The target is a transthyretin/hydroxyisourate hydrolase domain-containing protein from Pseudomonadota.

Target sequence: MQTISVHVVDVANGLVARNMRVDVLFHEAGQWRELVSGTVGGNGLVAAIEGVAEPMGAGRYELRLHVADYYRARGTALPEPAFMDVQVFRFAVADTTRHYHLPVKLTPWGLSCFRGA

Starting antibody Fv, numbered sequentially along each chain: VH: QVQLLESGGKLVKPGGSLRLSCAASGFTYIGDESIWIRQAPGKGLEWISYIGYSSDFKIYADSLMGRFTISRDNAKNSLYLQMNSLRTEDTAVYYCARLDYMVNLWTDEITYETHWGQGTLVTVSS VL: DIVMTQSPLSLPVTPGEPASISCRSSQSLLDGYSNDELEWYLQKPGQSPQLLIYLLSNRMSGVPDRFSGSGSGTDFTLKISRVEAEDAGVYYCMQDIFGKWTFGGGTKVEIK

The two are predicted to dock like this:
């Protein structure tokens, strides 16, 4: 049974991106279905995502990061519309016996997301 | 080093108003999340209010019933608490506090930074 | 609303002996709502509260390793392996949920 973890860092401020909303979706029958939503905790992880007991298994996944809402709550002046609003990272799980760690480092103007493990 | 200093505590009559200030100083302090906490004489700690770096995100303890307003002035690196319609049960030492979850971008290690002021006494009495 | 309940309310301890303080929350911190955002504070007489432990079990810089935090779900514990005179004061657990801080009622540790 695979597990997924997400770690989110606000590089612009050198901070954990605490309280950012993060969603995980699974592609099924031509549609994206929400599996779980949570917020980034003080340890940089999203506990709700790590707490998913039964992932959908092999298939296509989508990570949604609510970047603009995070920076607005911190008082960062953003253009309207924001350069990055809700950012998406799509990935696939083929080996259901593996853990998939997704480190995210971001600013209002860009992000890096990759499989870290 | 970040240092926080509360001021403005004094004796006021019931129904009165008072504004508390919390000044922050430090070499590179940005101060992201700010909190007011109070402690009545001989009692425990009670959270009062929170303000994010943005002045638009504020939350208050329900027990305040809308009588207090938190605000900040980032240019002056200062936090404020406007207290109106004061009651005797508002007698307490008022603390400001700030916190950040700092991350070392090389190691991804998280350091929790928290700072508390020394407190300012508010007495509400006839 | 989450309620944090501490026990005991008063804890007299002989120097060199261990001490254990319990904190119980009315809701699980991990139950799909928030992360392990539990903190332990010490307030010495006449001083501001001092953070000892953050994120359940991480000691703040300068906090001796005789302090340890543990727990899961709704039950959390602060342990002091060998109490020293400077450890006297009131200990508070606290949960931070999106900026709303909920303190426990406090545990007064007295050195005999």
């Amino acid at each position: 049974m695979q597990t997924i973890s997400v770690h989110v860092v606000d590089v612009a401020n050198g901070l954990v991106a605490r309280n950012m909303r993060v969603d995980v979706l699974f592609h099924e029958a031509g549609q994206w279905r929400e599996l779980v939503s949570g917020t980034v905790g003080g340890n940089g992880l999203v506990a709700a995502i790590e707490g998913v007991a039964e992932p959908m298994g092999a298939g296509r996944y989508e990570l949604r990061l609510h970047v603009a809402d995070y920076y607005r709550a911190r008082g960062t002046a953003l253009p309207e519309p924001a350069f990055m609003d809700v950012q998406v990272f799509r990935f696939a799980v083929a080996d259901t016996t593996r853990h998939y760690h997704l480190p995210v480092k971001l600013t209002p103007w860009g992000l890096s997301c990759f499989r870290g493990a | 080093q970040v240092q926080l200093l509360e001021s403005g505590g004094k004796l006021v009559k019931p129904g009165g108003s008072l504004r508390l200030s919390c000044a922050a100083s430090g070499f590179t302090y940005i101060g992201d999340e700010s909190i007011w906490i109070r402690q009545a004489p001989g009692k425990g700690l009670e959270w009062i209010s929170y303000i994010g770096y943005s002045s638009d995100f504020k939350i208050y303890a329900d027990s305040l019933m809308g009588r207090f307003t938190i605000s900040r002035d980032n240019a002056k690196n200062s936090l404020y608490l406007q207290m109106n319609s004061l009651r005797t049960e508002d007698t307490a030492v008022y603390y400001c506090a700030r916190l950040d979850y700092m991350v070392n971008l090389w190691t991804d290690e998280i350091t929790y930074e928290t700072h508390w002021g020394q407190g300012t006494l508010v007495t509400v009495s006839s | 609303d989450i309620v944090m309940t501490q026990s005991p309310l008063s804890l007299p301890v002989t120097p060199g002996e261990p001490a254990s303080i319990s904190c119980r929350s009315s809701q699980s911190l991990l139950d799909g709502y928030s992360n392990d955002e539990l903190e332990w504070y010490l307030q010495k007489p006449g001083q501001s509260p001092q953070l000892l432990i953050y994120l359940l079990s991480n000691r703040m810089s300068g906090v001796p390793d005789r302090f340890s935090g543990s727990g899961s779900g709704t039950d959390f514990t602060l342990k002091i392996s060998r109490v020293e005179a400077e450890d006297a004061g009131v200990y508070y657990c606290m949960q931070d949920i999106f900026g709303k801080w909920t303190f426990g009622g406090g545990t007064k540790v007295e050195i005999k």

All structures and changes in binding here come from computation rather than measurement.

## Candidate 1

Heavy Tyr53Arg/Tyr101Glu replaces two aromatic residues. Tyr53 lies against target Arg74 and Gly75, while Tyr101 rests on target Val16, Arg18 and Gly42 and pairs its backbone with Val16. The variant should bind less tightly than the starting design, which remains the working design. No reliable pose emerges; exchanging broad rings for charged groups may remove needed packing.

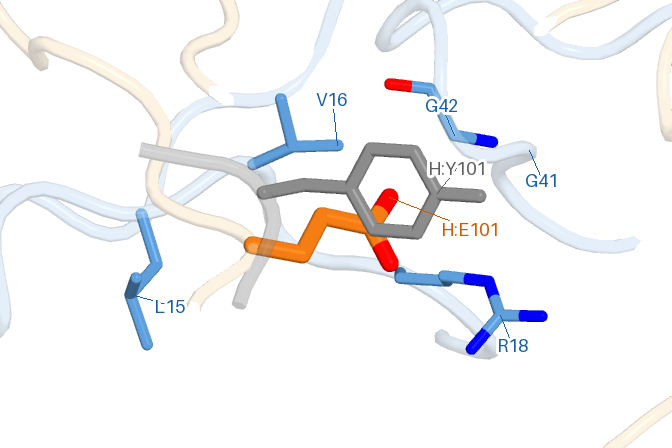
Heavy Tyr101Glu, laid onto the earlier pose near target Val16, Arg18 and Gly42, with the old side chain gray, the new orange and the target blue. Dashes in these pictures mark polar contacts in a single prediction; the text follows the consensus of the predictions, so the two can differ.

## Candidate 2

Heavy Asp32Glu and light Leu55Phe/Asp96Pro alter a salt bridge to target Arg74, packing against target Gly42 and Asn43, and a salt bridge to target Arg18, respectively. Predicted binding is lower, and the mutations are dropped. The pose is uncertain, though proline cannot supply the charge that paired with Arg18.

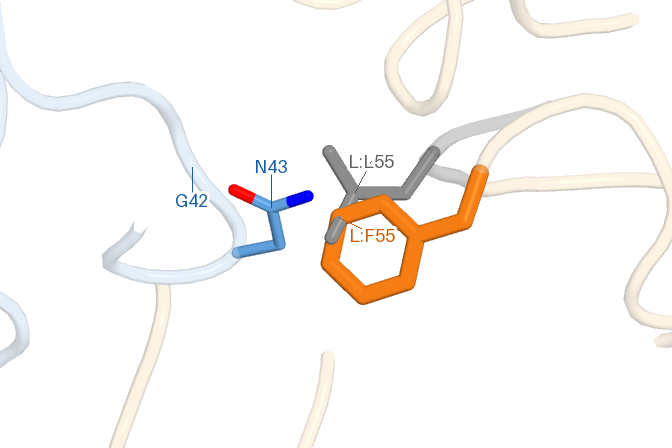
Light Leu55Phe beside target Gly42 and Asn43.

## Candidate 3

Heavy Tyr101Thr is combined with light Glu37Ser/Phe98Thr. Besides the tyrosine's contacts, this involves Glu37, which bonds to target Arg18 and the Gly42 backbone, and Phe98, which touches target Thr39. The predicted result is a loss relative to the working design, which stands. No dependable pose is found, but the shorter side chains plausibly leave gaps.

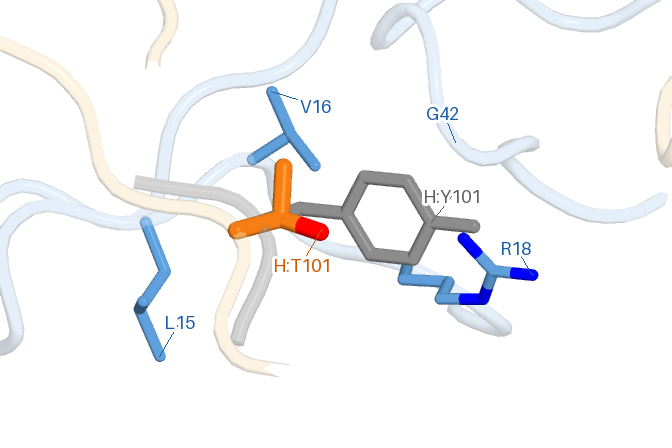
Heavy Tyr101Thr near target Leu15, Val16, Arg18 and Gly42.

## Candidate 4

Heavy Tyr53Asn/Ser54Arg and light Leu55Arg change residues that meet target Ala73 to Gly75 and, on the light side, Gly42 and Asn43. This variant is expected to bind less tightly and is set aside. Its placement is unresolved. Added arginines may be poorly suited to a surface that already presents Arg18 and Arg74.

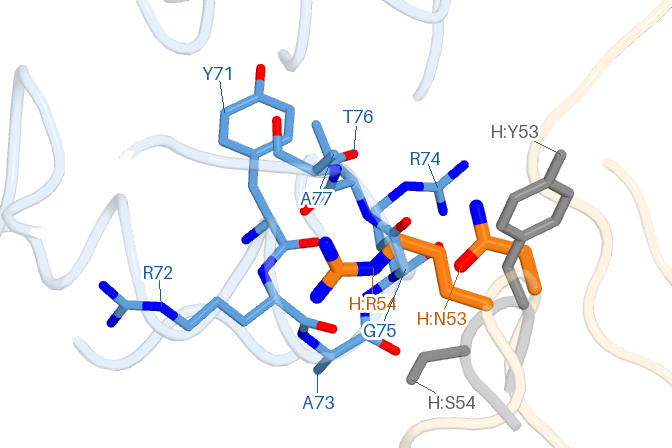
Heavy Tyr53Asn/Ser54Arg, laid onto the earlier pose near target Ala73, Arg74 and Gly75.

## Candidate 5

Heavy Asp100Leu and light Asp31Tyr/Gly99Asn act at the margins: Asp100 grazes target Leu15, and neither light residue has a stable contact. Predicted binding is much higher, and this becomes the working design.

Leu100 still only grazes Leu15, but light Tyr31 now lies against target Ala47, and light Asn99 hydrogen-bonds to target Arg18 and Asn19. The pose shifts. Heavy Gly31 and Tyr50 gain hydrogen bonds to target Arg74 and Asn19, respectively, while heavy Asp32 and light Glu37 lose their salt bridges. New packing and hydrogen bonds probably outweigh those losses, although no single mutation can be credited.

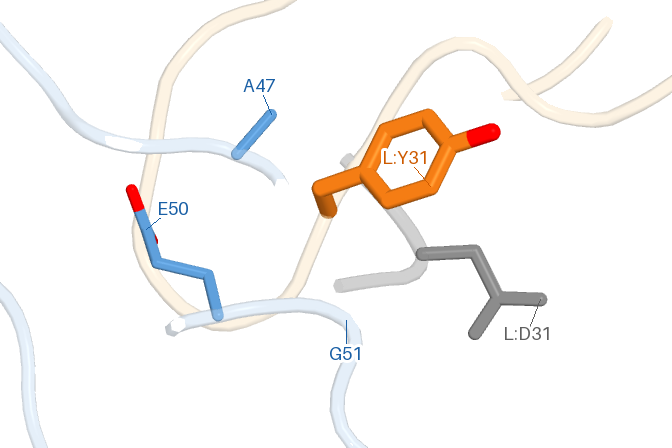
Light Asp31Tyr near target Ala47, Glu50 and Gly51, with the old binder laid onto the new pose.

## Candidate 6

Light Gly32Ser/Ser34Val changes two CDR-L1 residues, Gly32 at the edge of target Glu50 and Ser34 against target Leu45. The prediction is approximate parity, so the working design is kept. Ser32 reaches Leu45 and Glu50, whereas Val34 has no lasting contact. The two effects may cancel.

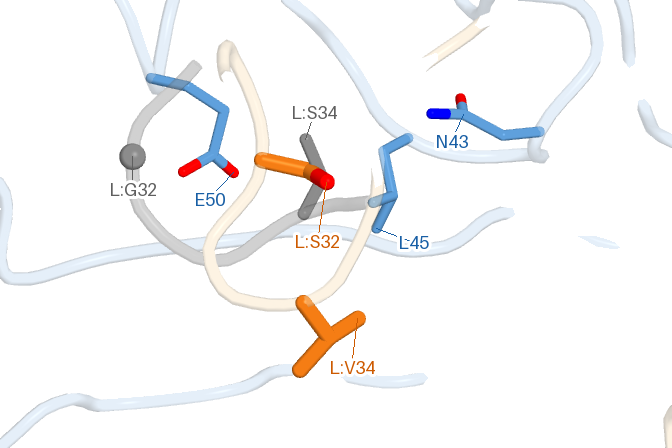
Light Gly32Ser/Ser34Val near target Asn43, Leu45 and Glu50, with the old binder laid onto the new pose.

## Candidate 7

Heavy Tyr53Trp and light Asn99Gln enlarge two hydrogen-bonding residues. Tyr53 now bonds to target Arg74 and the Arg18 backbone, and Asn99 to target Arg18 and Asn19. The variant should bind far less tightly, and it is discarded. Trp53 keeps packing near Arg74 but loses the hydrogen bonds, while Gln99 retains Asn19 and exchanges Arg18 for target Thr39. Disturbing Arg18 from both chains at once may explain the drop.

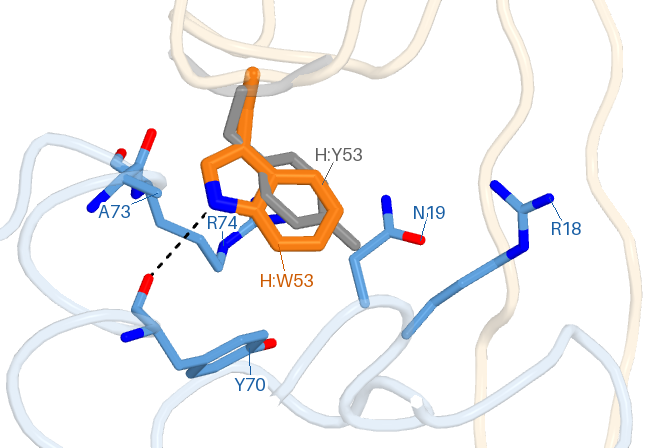
Heavy Tyr53Trp among target Arg18, Asn19, Tyr70, Ala73 and Arg74.

## Candidate 8

Heavy Tyr101Trp/Ile110Phe adds bulk in CDR-H3. Both original residues touch target Val16, with Tyr101 also reaching Arg18 and Gly42, and Ile110 reaching Asn43. Computed binding is much lower, and the working design is unchanged. Without a trustworthy pose, crowding around Val16 is only a possible cause.

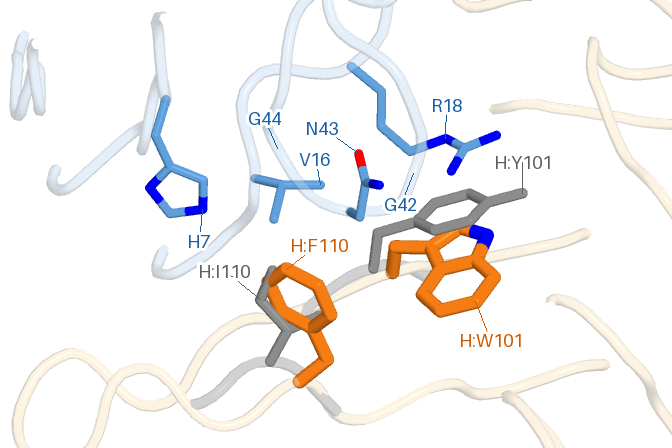
Heavy Tyr101Trp/Ile110Phe near target Val16, Arg18, Gly42 and Asn43.

## Candidate 9

Heavy Gly31Ala/Glu33Asp accompanies light Tyr31Glu. Gly31 bonds through its backbone to target Arg74, Glu33 engages target Arg18 and Asn19, and Tyr31 covers target Ala47. Modelled binding shows a loss, so none is retained. Ala31 loses its contact, Asp33 pairs with Arg74 instead of Arg18, and light Glu31 merely brushes target Glu50. Aspartate may be too short to serve Arg18, and the neighboring glutamates may repel.

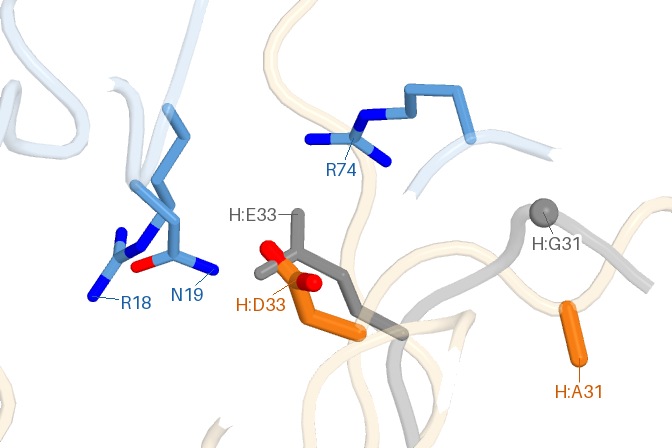
Heavy Gly31Ala/Glu33Asp near target Arg18, Asn19 and Arg74.

## Candidate 10

Heavy Tyr101Asn/Tyr112Arg and light Glu37Asp surround one target loop: both tyrosines touch its Gly42, and Glu37 its Asn43. The variant is expected to bind much less tightly and is not kept. No convincing pose results. Removing both rings may deprive the exposed glycine backbone of flat surfaces to rest against.

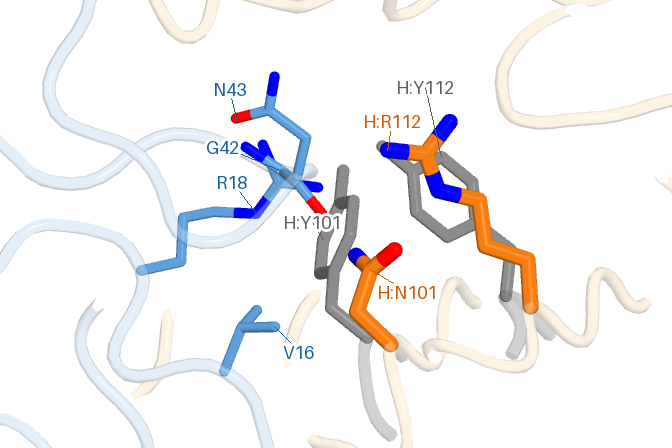
Heavy Tyr101Asn/Tyr112Arg near target Val16, Arg18, Gly42 and Asn43.

## Candidate 11

In heavy Gly31Ile/Ser54Gly/Tyr112Asp, the first two positions make backbone hydrogen bonds to target Arg74 and Ala73, respectively, and Tyr112 touches target Gly42. Predicted binding is lower, leaving the working design in place. Both backbone bonds survive, but Gly54 no longer packs against Ala73, Asp112 has no stable contact, and light Tyr31 leaves target Ala47. Reduced packing is the likely cost.

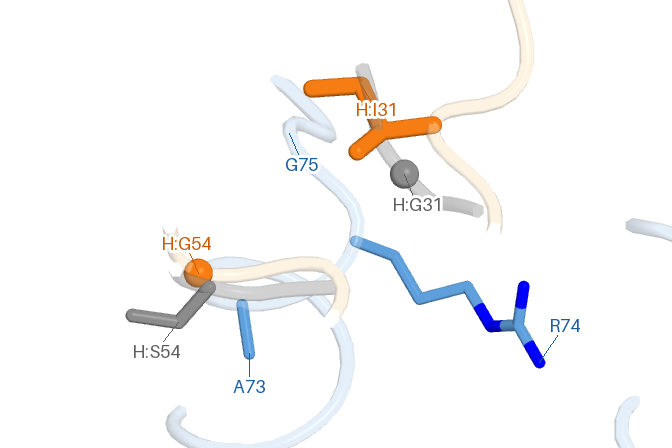
Heavy Gly31Ile/Ser54Gly beside target Ala73, Arg74 and Gly75.

## Candidate 12

Heavy Phe57Leu changes a residue resting against target Asn19, and light Asp36Pro one with no consistent contact. The predicted result is a gain, and both enter the working design. Leu57 keeps the Asn19 contact, while Pro36 just reaches target Asn43. Elsewhere, heavy Leu100 replaces heavy Met102 against target Leu15, and light Leu30 replaces light Tyr31 against target Ala47. These exchanges do not clearly explain the gain; proline may help by stiffening CDR-L1.

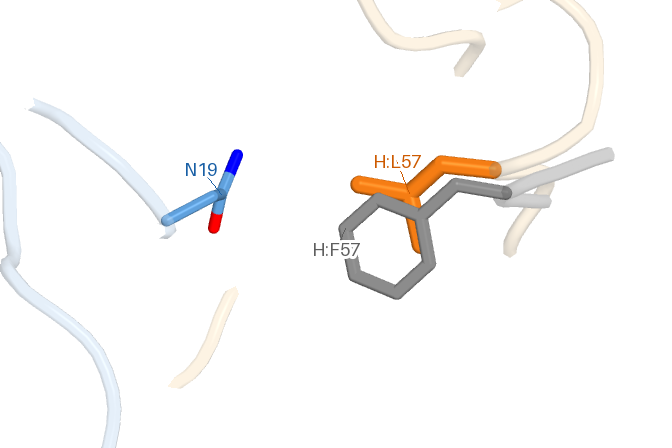
Heavy Phe57Leu beside target Asn19.

## Candidate 13

Heavy Tyr101Glu returns, now with light Asn35Tyr. Tyr101 still spans target Val16, Arg18 and Gly42, and Asn35 bonds through its backbone to target Asn43. The variant should bind far less tightly and is rejected.

Both positions keep their contacts, and Glu101 even adds a salt bridge to Arg18. However, heavy Leu105 loses its backbone bond to target Lys105, and heavy Val103 shifts its packing from target Gly14 to Val16. The tyrosine ring may seat CDR-H3 in a way that a charge cannot, though light Tyr35 could also be responsible.

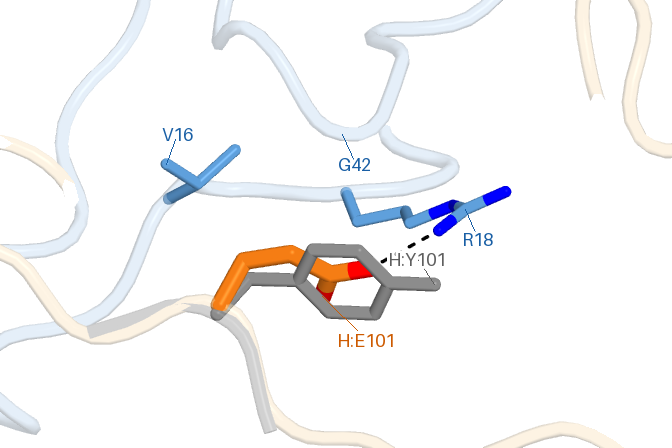
Heavy Tyr101Glu near target Val16, Arg18 and Gly42.

## Candidate 14

Heavy Glu33Tyr/Asp108Ser replaces the salt-bridge partners of target Arg18 and Lys105. Computed binding is much lower, so the working design keeps both acids. Tyr33 packs and hydrogen-bonds at target Arg18 and Asn19, but Ser108 scarcely reaches Lys105, and heavy Tyr53 loses contacts with target Arg18, Tyr70 and Ala73. Neutral hydrogen bonds apparently do not compensate for the lost charge pairs.

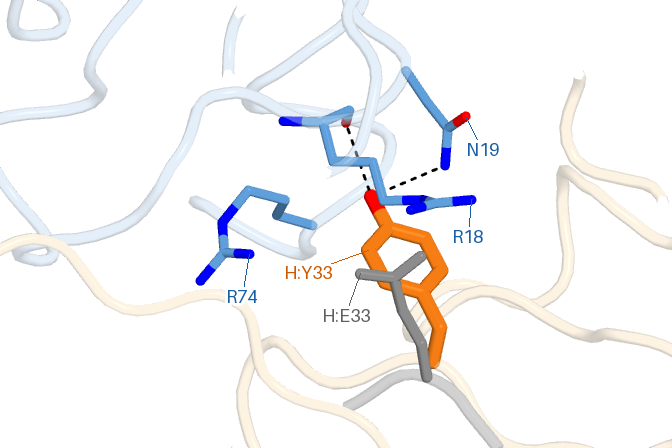
Heavy Glu33Tyr near target Arg18, Asn19 and Arg74.

## Candidate 15

Heavy Ile30Lys/Ser54Ala is joined by light Gly32Ser. Ile30 has no regular partner, Ser54 touches target Ala73, and Gly32 skims target Glu50. The model gives a gain over the working design, and all are carried forward.

Lys30 hydrogen-bonds to the target Gly75 backbone, Ala54 packs and pairs backbones with Ala73, and Ser32 hydrogen-bonds to target Glu50 and His99. Heavy Glu33 also gains a salt bridge to target Arg74, as heavy Tyr53 moves toward Gly75. Extra polar contacts at both edges probably help. Gly32Ser gave parity alongside light Ser34Val, so its own share is unknown.

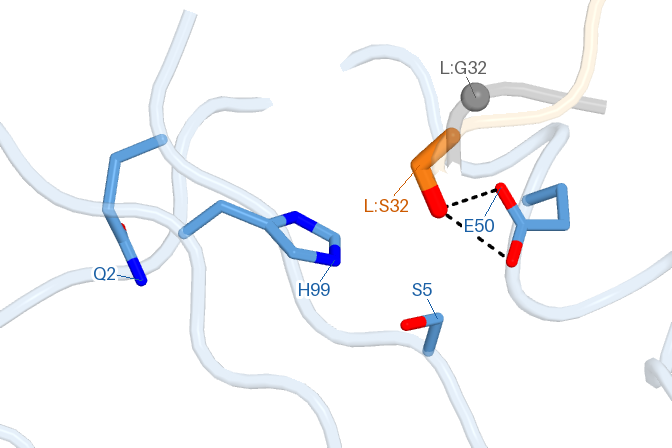
Light Gly32Ser near target Ser5, Glu50 and His99.

## Candidate 16

Heavy Ser34Ala/Leu99Phe changes two residues that lack persistent target contacts. The variant should bind more tightly, and it becomes the working design. Ala34 still makes no stable contact, but Phe99 lies against target Arg18 as light Trp101 withdraws from it. Aromatic rings often pair well with arginine, which makes Phe99 the likelier contributor, although it was not tested alone.

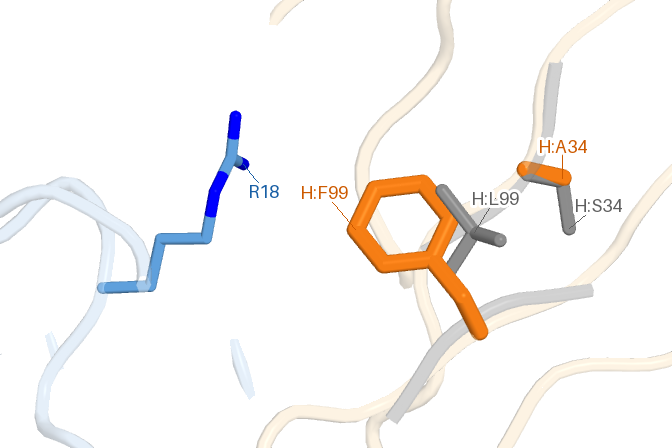
Heavy Leu99Phe/Ser34Ala with target Arg18.

## What the target favors

Candidate 16 is the best design overall, with a confidently modelled interface and much stronger predicted binding than the start. It carries heavy Ile30Lys/Ser34Ala/Ser54Ala/Phe57Leu/Leu99Phe/Asp100Leu and light Asp31Tyr/Gly32Ser/Asp36Pro/Gly99Asn.

Final sequence: VH: QVQLLESGGKLVKPGGSLRLSCAASGFTYKGDEAIWIRQAPGKGLEWISYIGYASDLKIYADSLMGRFTISRDNAKNSLYLQMNSLRTEDTAVYYCARFLYMVNLWTDEITYETHWGQGTLVTVSS VL: DIVMTQSPLSLPVTPGEPASISCRSSQSLLYSYSNPELEWYLQKPGQSPQLLIYLLSNRMSGVPDRFSGSGSGTDFTLKISRVEAEDAGVYYCMQDIFNKWTFGGGTKVEIK

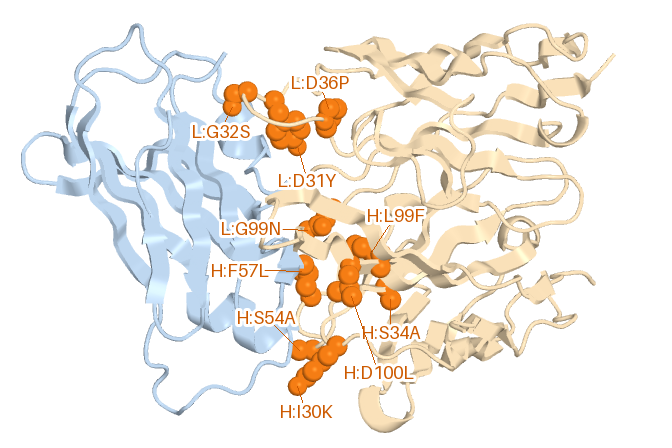
The final complex, with the target pale blue, the binder pale orange and side chains that differ from the start as orange spheres.

The predictions favor surrounding target Arg18 with an acid at heavy Glu33, rings at heavy Phe99 and Tyr101, and a short amide at light Asn99, which also bonds to target Asn19. Nonpolar heavy Leu100, Val103, Leu105 and Ile110 cover the patch formed by target Val9, Val11, Leu15 and Val16, with heavy Asp108 pairing with target Lys105.

At target Ala73 to Gly75, they favor heavy Tyr53, a small Ala54 and the long hydrogen-bond donor Lys30. At the opposite edge, light Tyr31 supplies a ring against target Leu45 and Ala47, and light Ser32 a small hydroxyl for target Glu50.

The predictions argue against replacing heavy Tyr101 or Tyr53, shortening or neutralizing heavy Glu33, removing the charge at heavy Asp108, and adding bulk around target Val16. Every such variant fared worse, although each carried other mutations, so these cautions are inferences from combinations.